A loop phenylalanine, with two arginines nearby, marks this site on the archaeal UPF0146 protein BME93_03835. The binder facing it is a helical miniprotein of 92 residues.

Target sequence: MAITGHKDLAEYILRLYRGKIVEVGIGKHPEVALLLKDRLDVTVTDVMCPRIHGIRFIRDDIFNPDIQIYKGASLIYSIRPPIDLQCAIASVARKVDADMIIRPFASERANIDKYFVESLVNYKDAAFYLYKRQVKER

Starting binder: SIYELARLAKDPVDRALLRNYASDYQELPPESYPRIERHAPELSPRAQAYARAIFRLLRGYRERAARYGERRAERAFERELRRELRRARAAQ

The two are predicted to dock like this:
Amino acid sequence: MAITGHKDLAEYILRLYRGKIVEVGIGKHPEVALLLKDRLDVTVTDVMCPRIHGIRFIRDDIFNPDIQIYKGASLIYSIRPPIDLQCAIASVARKVDADMIIRPFASERANIDKYFVESLVNYKDAAFYLYKRQVKER
Amino acid sequence: SIYELARLAKDPVDRALLRNYASDYQELPPESYPRIERHAPELSPRAQAYARAIFRLLRGYRERAARYGERRAERAFERELRRELRRARAAQ
């Protein structure tokens, strides 16, 4: 059986984001990143090096991040992150002025800082939370 | 596909949860099933019935695929899915 939700999440990202994209906590499931890598500037991060070819990987602990990895990203996203990881990702996304997408394990979603505007997105066979950064007034 | 059962939920939160439960069930190993299932009470009562059908169908597919191969498991899954969809639509 095909897991169509990952295809649709990738399609959503491709429609709405350009440039640099970072996935946090890639683990063993590179399907979204593999669909993005030829169209976007994708970097994937984890505390442990994955067994994955053809994607730029940088080892990083999001609780003690190298902020330069994330600087300039239009989107930081994570698939099935633990709740405390979601808060850490949001902190980094805020610092670098990026949007954030969380596709949680089941319904396990953190309370994210009101800095972001949260939306539940049902896109075809994908469901996830979009956190839009606030546009600063100039 | 299994997501046809999730699409029956009228509430968008229920739909999103059912889709993620179904995707998690397909992608993750069986030791994750209790953790996924523990979230089912968060659904509305009607959507909980859809979740039970989803879990039953996916568990049955995995068991049959391991024992009899994917082609046989796929045919059985499609028959059962269509039956569940007919039942669910008739009840609406």

All structures and outcomes here are computed, and no experiment backs them. Each variant is compared with the parent, the best design so far. Residues belong to the binder unless marked as the target's.

How should glutamine in place of Leu17, which rests against target Ser107 from helix 2, rank against the parent? Below it, by prediction. Glutamine only grazes target Ser107 and Tyr129, which suggests that a polar amide fills this space less well than leucine.

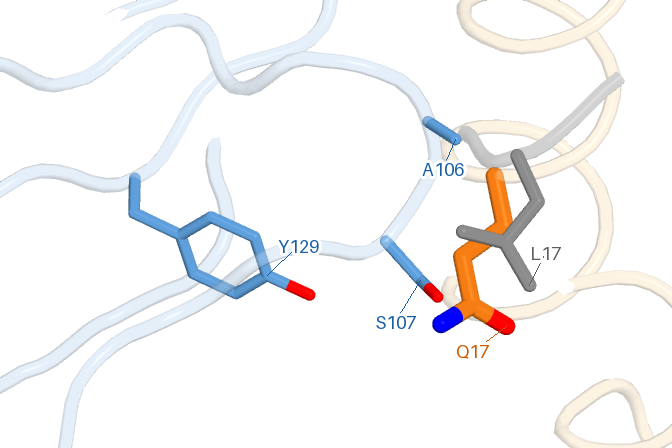
Glutamine (orange) in place of Leu17 (gray), with target Ala106, Ser107 and Tyr129 (blue). Throughout, dashed lines are the polar contacts of just the one model drawn; some don't hold up in repeat predictions, and the text doesn't count them.

Would a variant with serine in place of Asp24 and isoleucine in place of Glu42 outcompete the parent? Asp24, in helix 2, forms salt bridges with target Arg80 and Arg103, while Glu42, in helix 3, hydrogen-bonds to target Ser107. The variant is predicted to lose heavily. Serine hydrogen-bonds to target Arg80 but offers no charge, and isoleucine cannot keep the bond to target Ser107. Either loss could contribute.

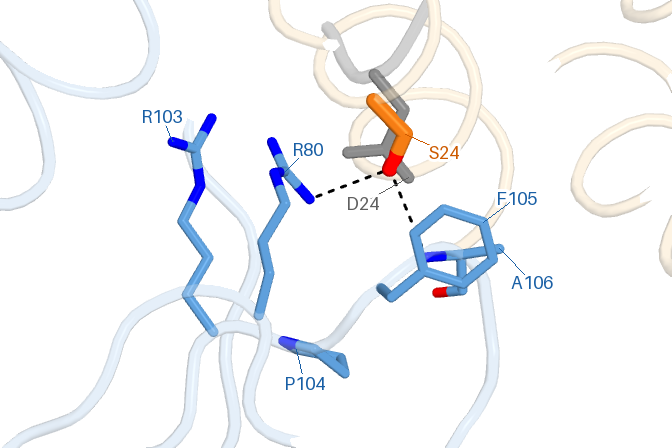
Serine in place of Asp24, with target Arg80, Arg103, Phe105 and Ala106.

Is affinity gained with tryptophan in place of Glu27 and asparagine in place of His39? Glu27, in helix 2, meets target Ile3, His6 and Arg80; His39, in helix 3, meets target Ala106, Ser107 and Glu108. No, predicted affinity falls sharply. Tryptophan turns to target Met1 and Thr4, giving up a salt bridge, and the smaller asparagine keeps only target Glu108. The two effects cannot be separated.

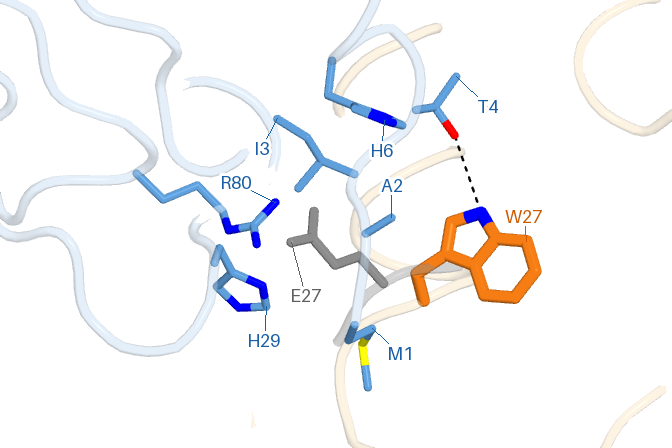
Tryptophan in place of Glu27, with target Met1, Thr4, His6 and Arg80.

Is a variant with only alanine in place of Asp24, the partner of the two target arginines, worth ordering? No, modelled binding drops. Alanine touches target Phe105 but loses the salt bridges and a hydrogen bond to the backbone of target Ala106. This positively charged patch appears to need a carboxylate.

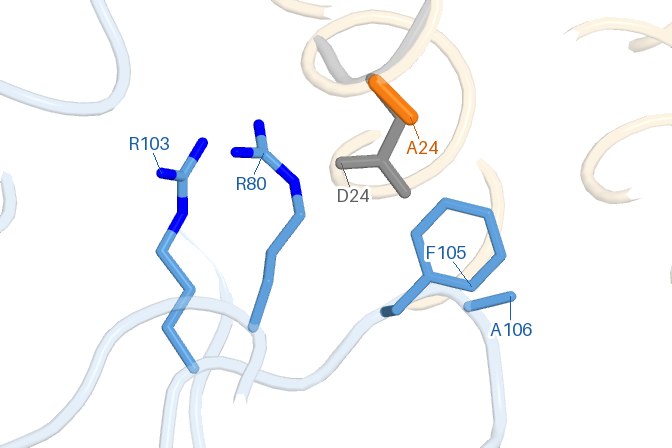
Alanine in place of Asp24, with target Arg80, Arg103, Phe105 and Ala106.

What would you expect from serine in place of Tyr3 and tyrosine in place of Ile36? Tyr3, in helix 1, lies against target Asp125, and Ile36, in helix 3, against target Phe105. Expect weaker binding. Serine hydrogen-bonds to target Asp125 and tyrosine still meets the phenylalanine, but Ser23 and Asp24 lose hydrogen bonds to the target, perhaps because helix 2 shifts.

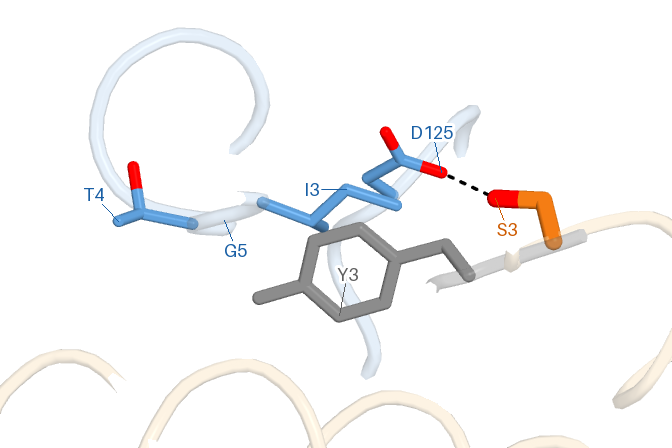
Serine in place of Tyr3, with target Ile3, Thr4 and Asp125.

Where does aspartate in place of Ser23, a helix 2 residue hydrogen-bonded to target Arg103, rank? Level with the parent in predicted binding. Aspartate only brushes target Arg80 and Arg103, so the serine's bond seems dispensable and the added charge finds no firm partner.

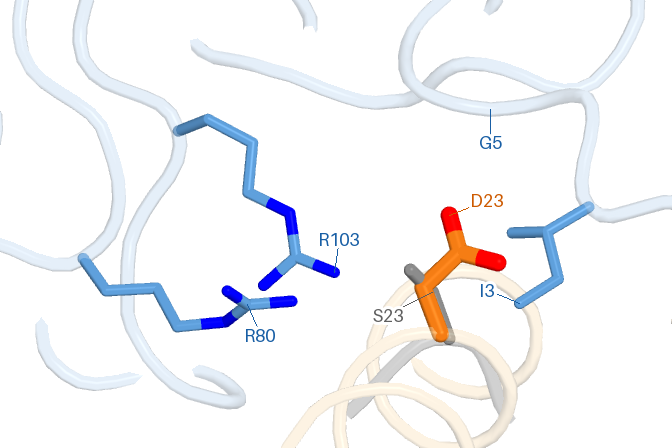
Aspartate in place of Ser23, with target Ile3, Gly5, Arg80 and Arg103.

Would serine in place of Ala16, where helix 2 sits on target Leu120, beat the parent? No, it is predicted to lose. Serine keeps that contact, but Asn20 loses its hydrogen bond to the backbone of target Ala127. A hydroxyl is probably costly to bury against this nonpolar part of the strand.

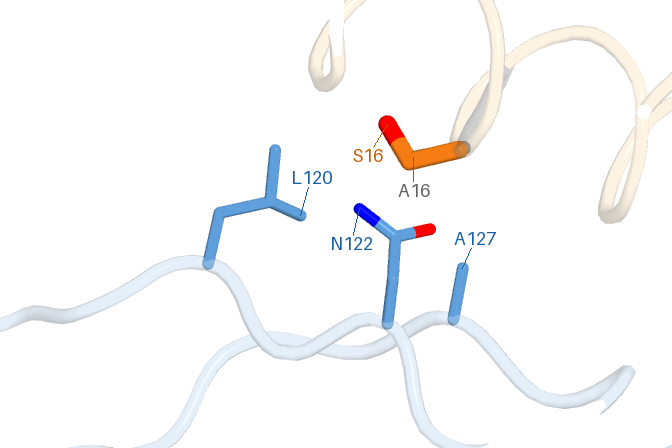
Serine in place of Ala16, with target Leu120, Asn122 and Ala127.

Do lysine in place of Arg35 and phenylalanine in place of Ile36 raise affinity? Both original helix 3 residues press against target Phe105, and Arg35 forms a salt bridge with target Glu108. No, computed affinity is much reduced. Both replacements still reach target Phe105, but the salt bridge is gone. The shorter lysine may fall short of the glutamate, and the added ring may fit poorly.

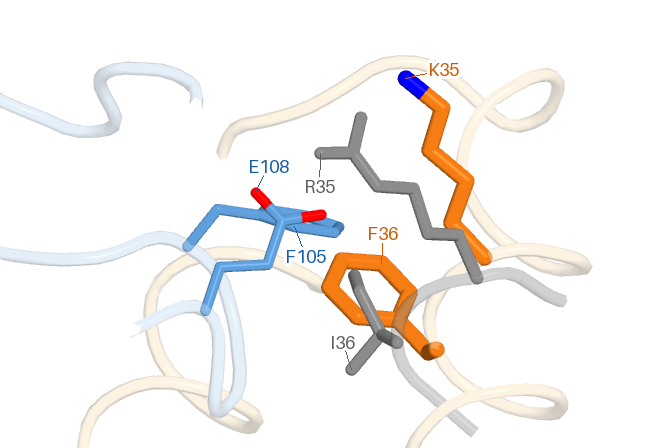
Lysine in place of Arg35 and phenylalanine in place of Ile36, with target Phe105 and Glu108.

If I order tyrosine in place of Glu27, which contacts target Ile3, His6 and Arg80, is binding better or worse? Neither, the prediction is about the same. Tyrosine loses the salt bridge to target Arg80 but hydrogen-bonds to target His29 and Glu31, plausibly an even trade. The parent keeps its glutamate.

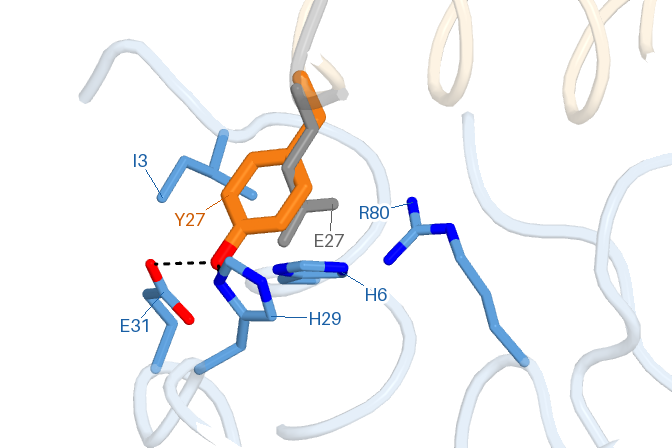
Tyrosine in place of Glu27, with target His6, His29, Glu31 and Arg80.

What should happen with lysine in place of Arg15, a helix 2 residue that only skims target Asn122? Expect stronger binding, probably. Lysine keeps the positive charge and is just as marginal at the interface, so the contacts do not explain the gain. This variant becomes the parent, and Lys15 is carried forward.

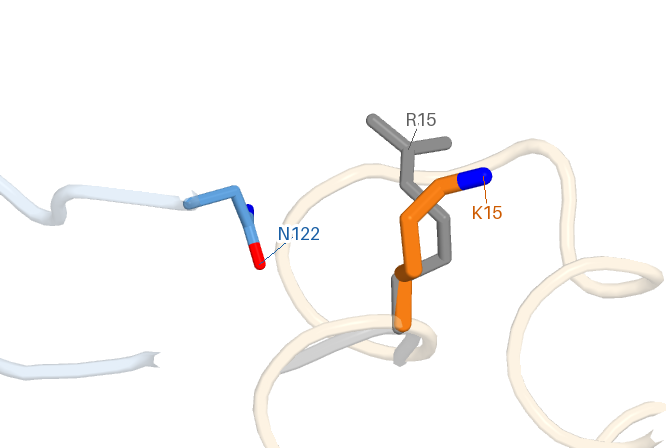
Lysine in place of Arg15, with target Asn122.

How does phenylalanine in place of Tyr3, which leans on target Asp125, compare with the new parent? The two are level in modelled binding. The ring keeps its contact, suggesting that the hydroxyl adds little. The parent stays as it is.

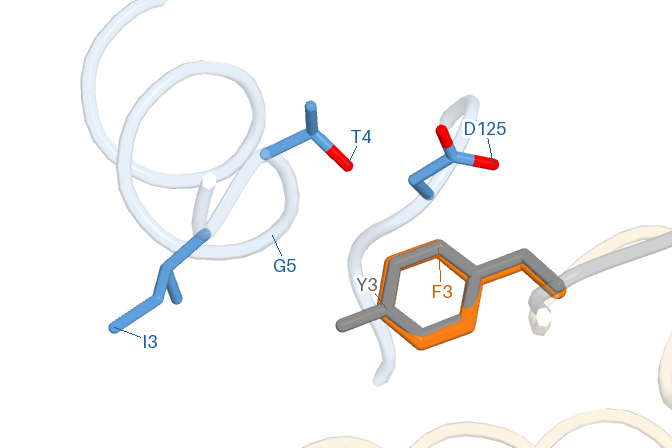
Phenylalanine in place of Tyr3, with target Ile3, Thr4 and Asp125.

Could leucine in place of Ala16, the neighbour of target Leu120, outcompete the parent? No, it is predicted to lose by a wide margin. Leucine additionally reaches target Ala127, Phe128 and Tyr129, yet Asn20 again loses its bond to the target backbone. Despite touching more, the larger side chain may prop helix 2 away from its best position.

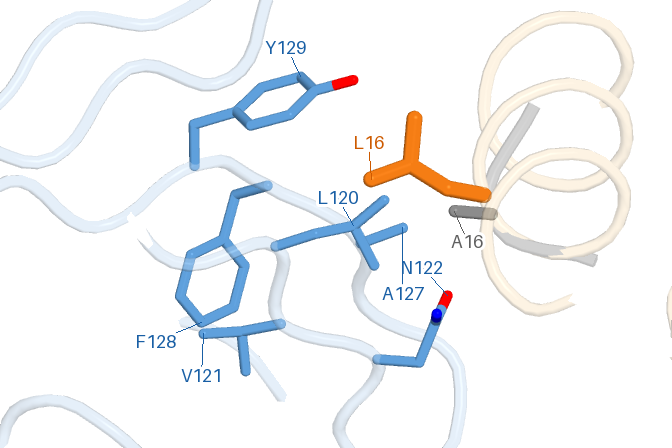
Leucine in place of Ala16, with target Leu120, Ala127, Phe128 and Tyr129.

Does affinity improve with valine in place of Asp24 and leucine in place of His39? Asp24 pairs with target Arg80 and Arg103, and His39 hydrogen-bonds to target Ser107 and Glu108. No, predicted affinity drops steeply. The binder cannot be placed reliably, so its new contacts are unknown. Presumably, nonpolar side chains leave the target's polar groups without partners.

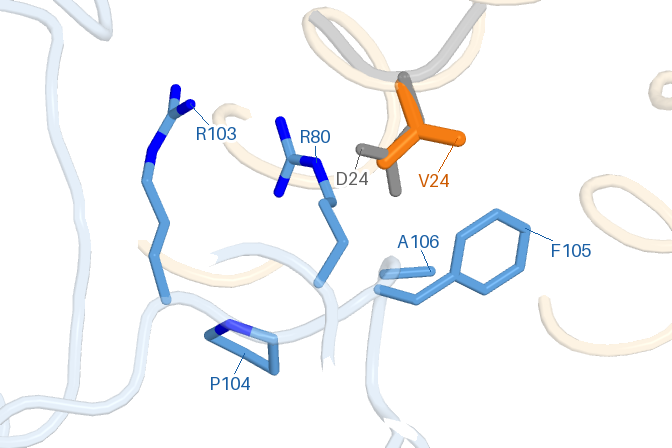
Valine in place of Asp24, with target Arg80, Arg103 and Phe105.

Should I order isoleucine in place of Ala16, whose methyl group meets target Leu120? No, computed binding is far worse, and no trustworthy bound arrangement emerges. With serine and leucine also losing, the simplest inference is that there is little room for anything larger than alanine.

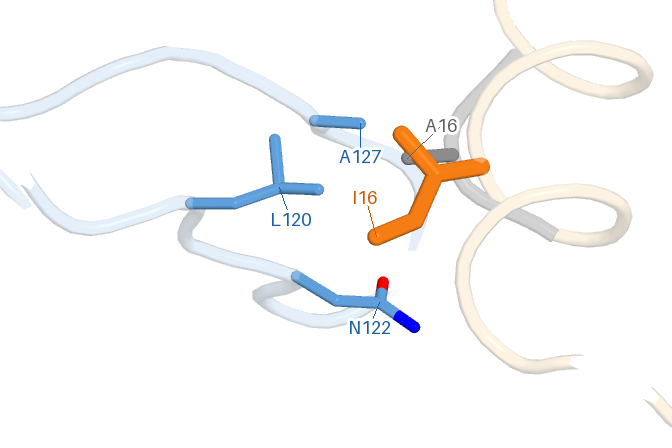
Isoleucine in place of Ala16, with target Leu120, Asn122 and Ala127.

What would follow from leucine in place of Asn20 and aspartate in place of Ser23? Both helix 2 residues touch target Arg103, and Asn20 also bonds to the backbone of target Ala127. Expect weaker binding. Leucine lies against target Pro104, Ala106 and Ala127 without that bond, and Asp23 gains a salt bridge to target Arg103 as Asp24 loses its own. Aspartate alone is neutral in the earlier parent, which points tentatively to the leucine or the pairing.

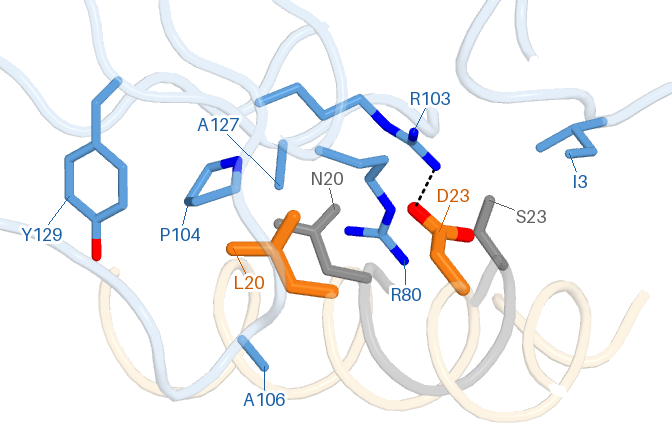
Leucine in place of Asn20 and aspartate in place of Ser23, with target Arg103, Pro104, Ala106 and Ala127.

How should serine in place of Glu42 with phenylalanine in place of Tyr61 be ranked? Glu42 hydrogen-bonds to target Ser107, and Tyr61, in helix 4, rests on target Met1. The prediction puts it far below the parent. Phenylalanine keeps its contact, whereas serine scarcely reaches target Ser107. The lost bond is a plausible cause, though neither change is tested alone.

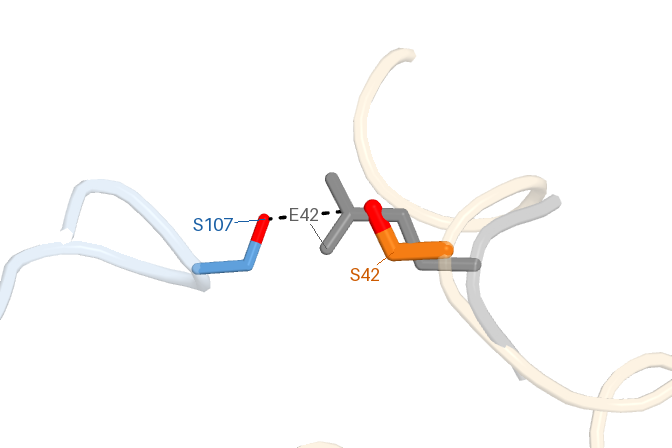
Serine in place of Glu42, with target Ser107.

Would arginine in place of Tyr3 with serine in place of Phe77 win against the parent? Tyr3 touches target Asp125, and Phe77, in helix 5, touches target Met1. No, it is expected to lose badly. Arginine forms no salt bridge with target Asp125, and serine makes no lasting target contact. Removing two aromatic rings may also loosen the binder's own helical packing.

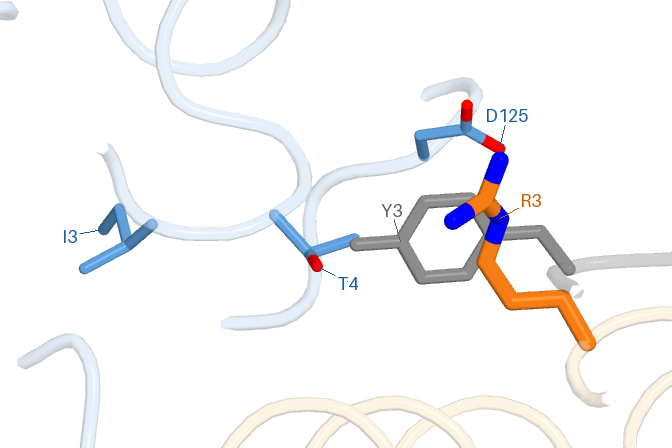
Arginine in place of Tyr3, with target Ile3, Thr4 and Asp125.

Is there a gain in affinity from phenylalanine in place of Tyr3 and glutamate in place of Ser32? Tyr3 meets target Asp125, and Ser32, in helix 3, meets target Phe105. Yes, predicted affinity improves, and both changes are kept. Phe3 now also lies against target Ile3 and Thr4, while Glu32 has no stable partner on the target. Since phenylalanine alone is neutral, the gain seems to need the glutamate, possibly acting indirectly.

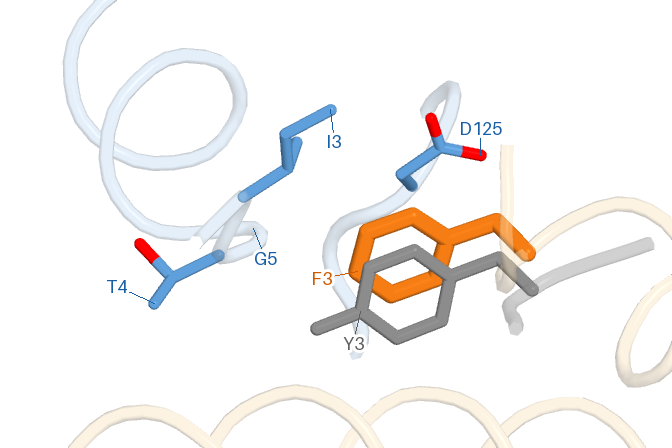
Phenylalanine in place of Tyr3, with target Ile3, Thr4, Gly5 and Asp125.

That variant, carrying Phe3, Lys15 and Glu32, is the best overall and ranks far above the start in predicted binding.

Final binder: SIFELARLAKDPVDKALLRNYASDYQELPPEEYPRIERHAPELSPRAQAYARAIFRLLRGYRERAARYGERRAERAFERELRRELRRARAAQ

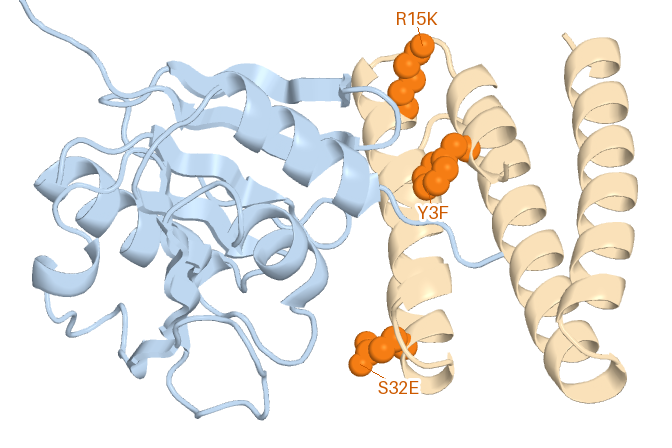
The final complex, with the target pale blue, the binder pale orange and the side chains that differ from the start as orange spheres.

What does this target want from a binder? The predictions favor an interface carried by helices 2 and 3. On helix 2, single changes give the clearest evidence: a small Ala16 against target Leu120, a nonpolar Leu17 beside target Ser107, and an acidic Asp24 facing target Arg80 and Arg103. Asn20 appears useful for its bond to the target backbone, while position 23 tolerates aspartate and position 27 tyrosine.

On helix 3, where the evidence comes from paired changes, they favor Arg35 and Ile36 around target Phe105, with Arg35, His39 and Glu42 supplying polar partners for target Ser107 and Glu108. At the edges they favor Lys15, and Phe3 together with Glu32. They argue against enlarging Ala16, removing the charge of Asp24 and, less certainly, putting an aromatic ring at position 36 or taking one from position 3 or 77.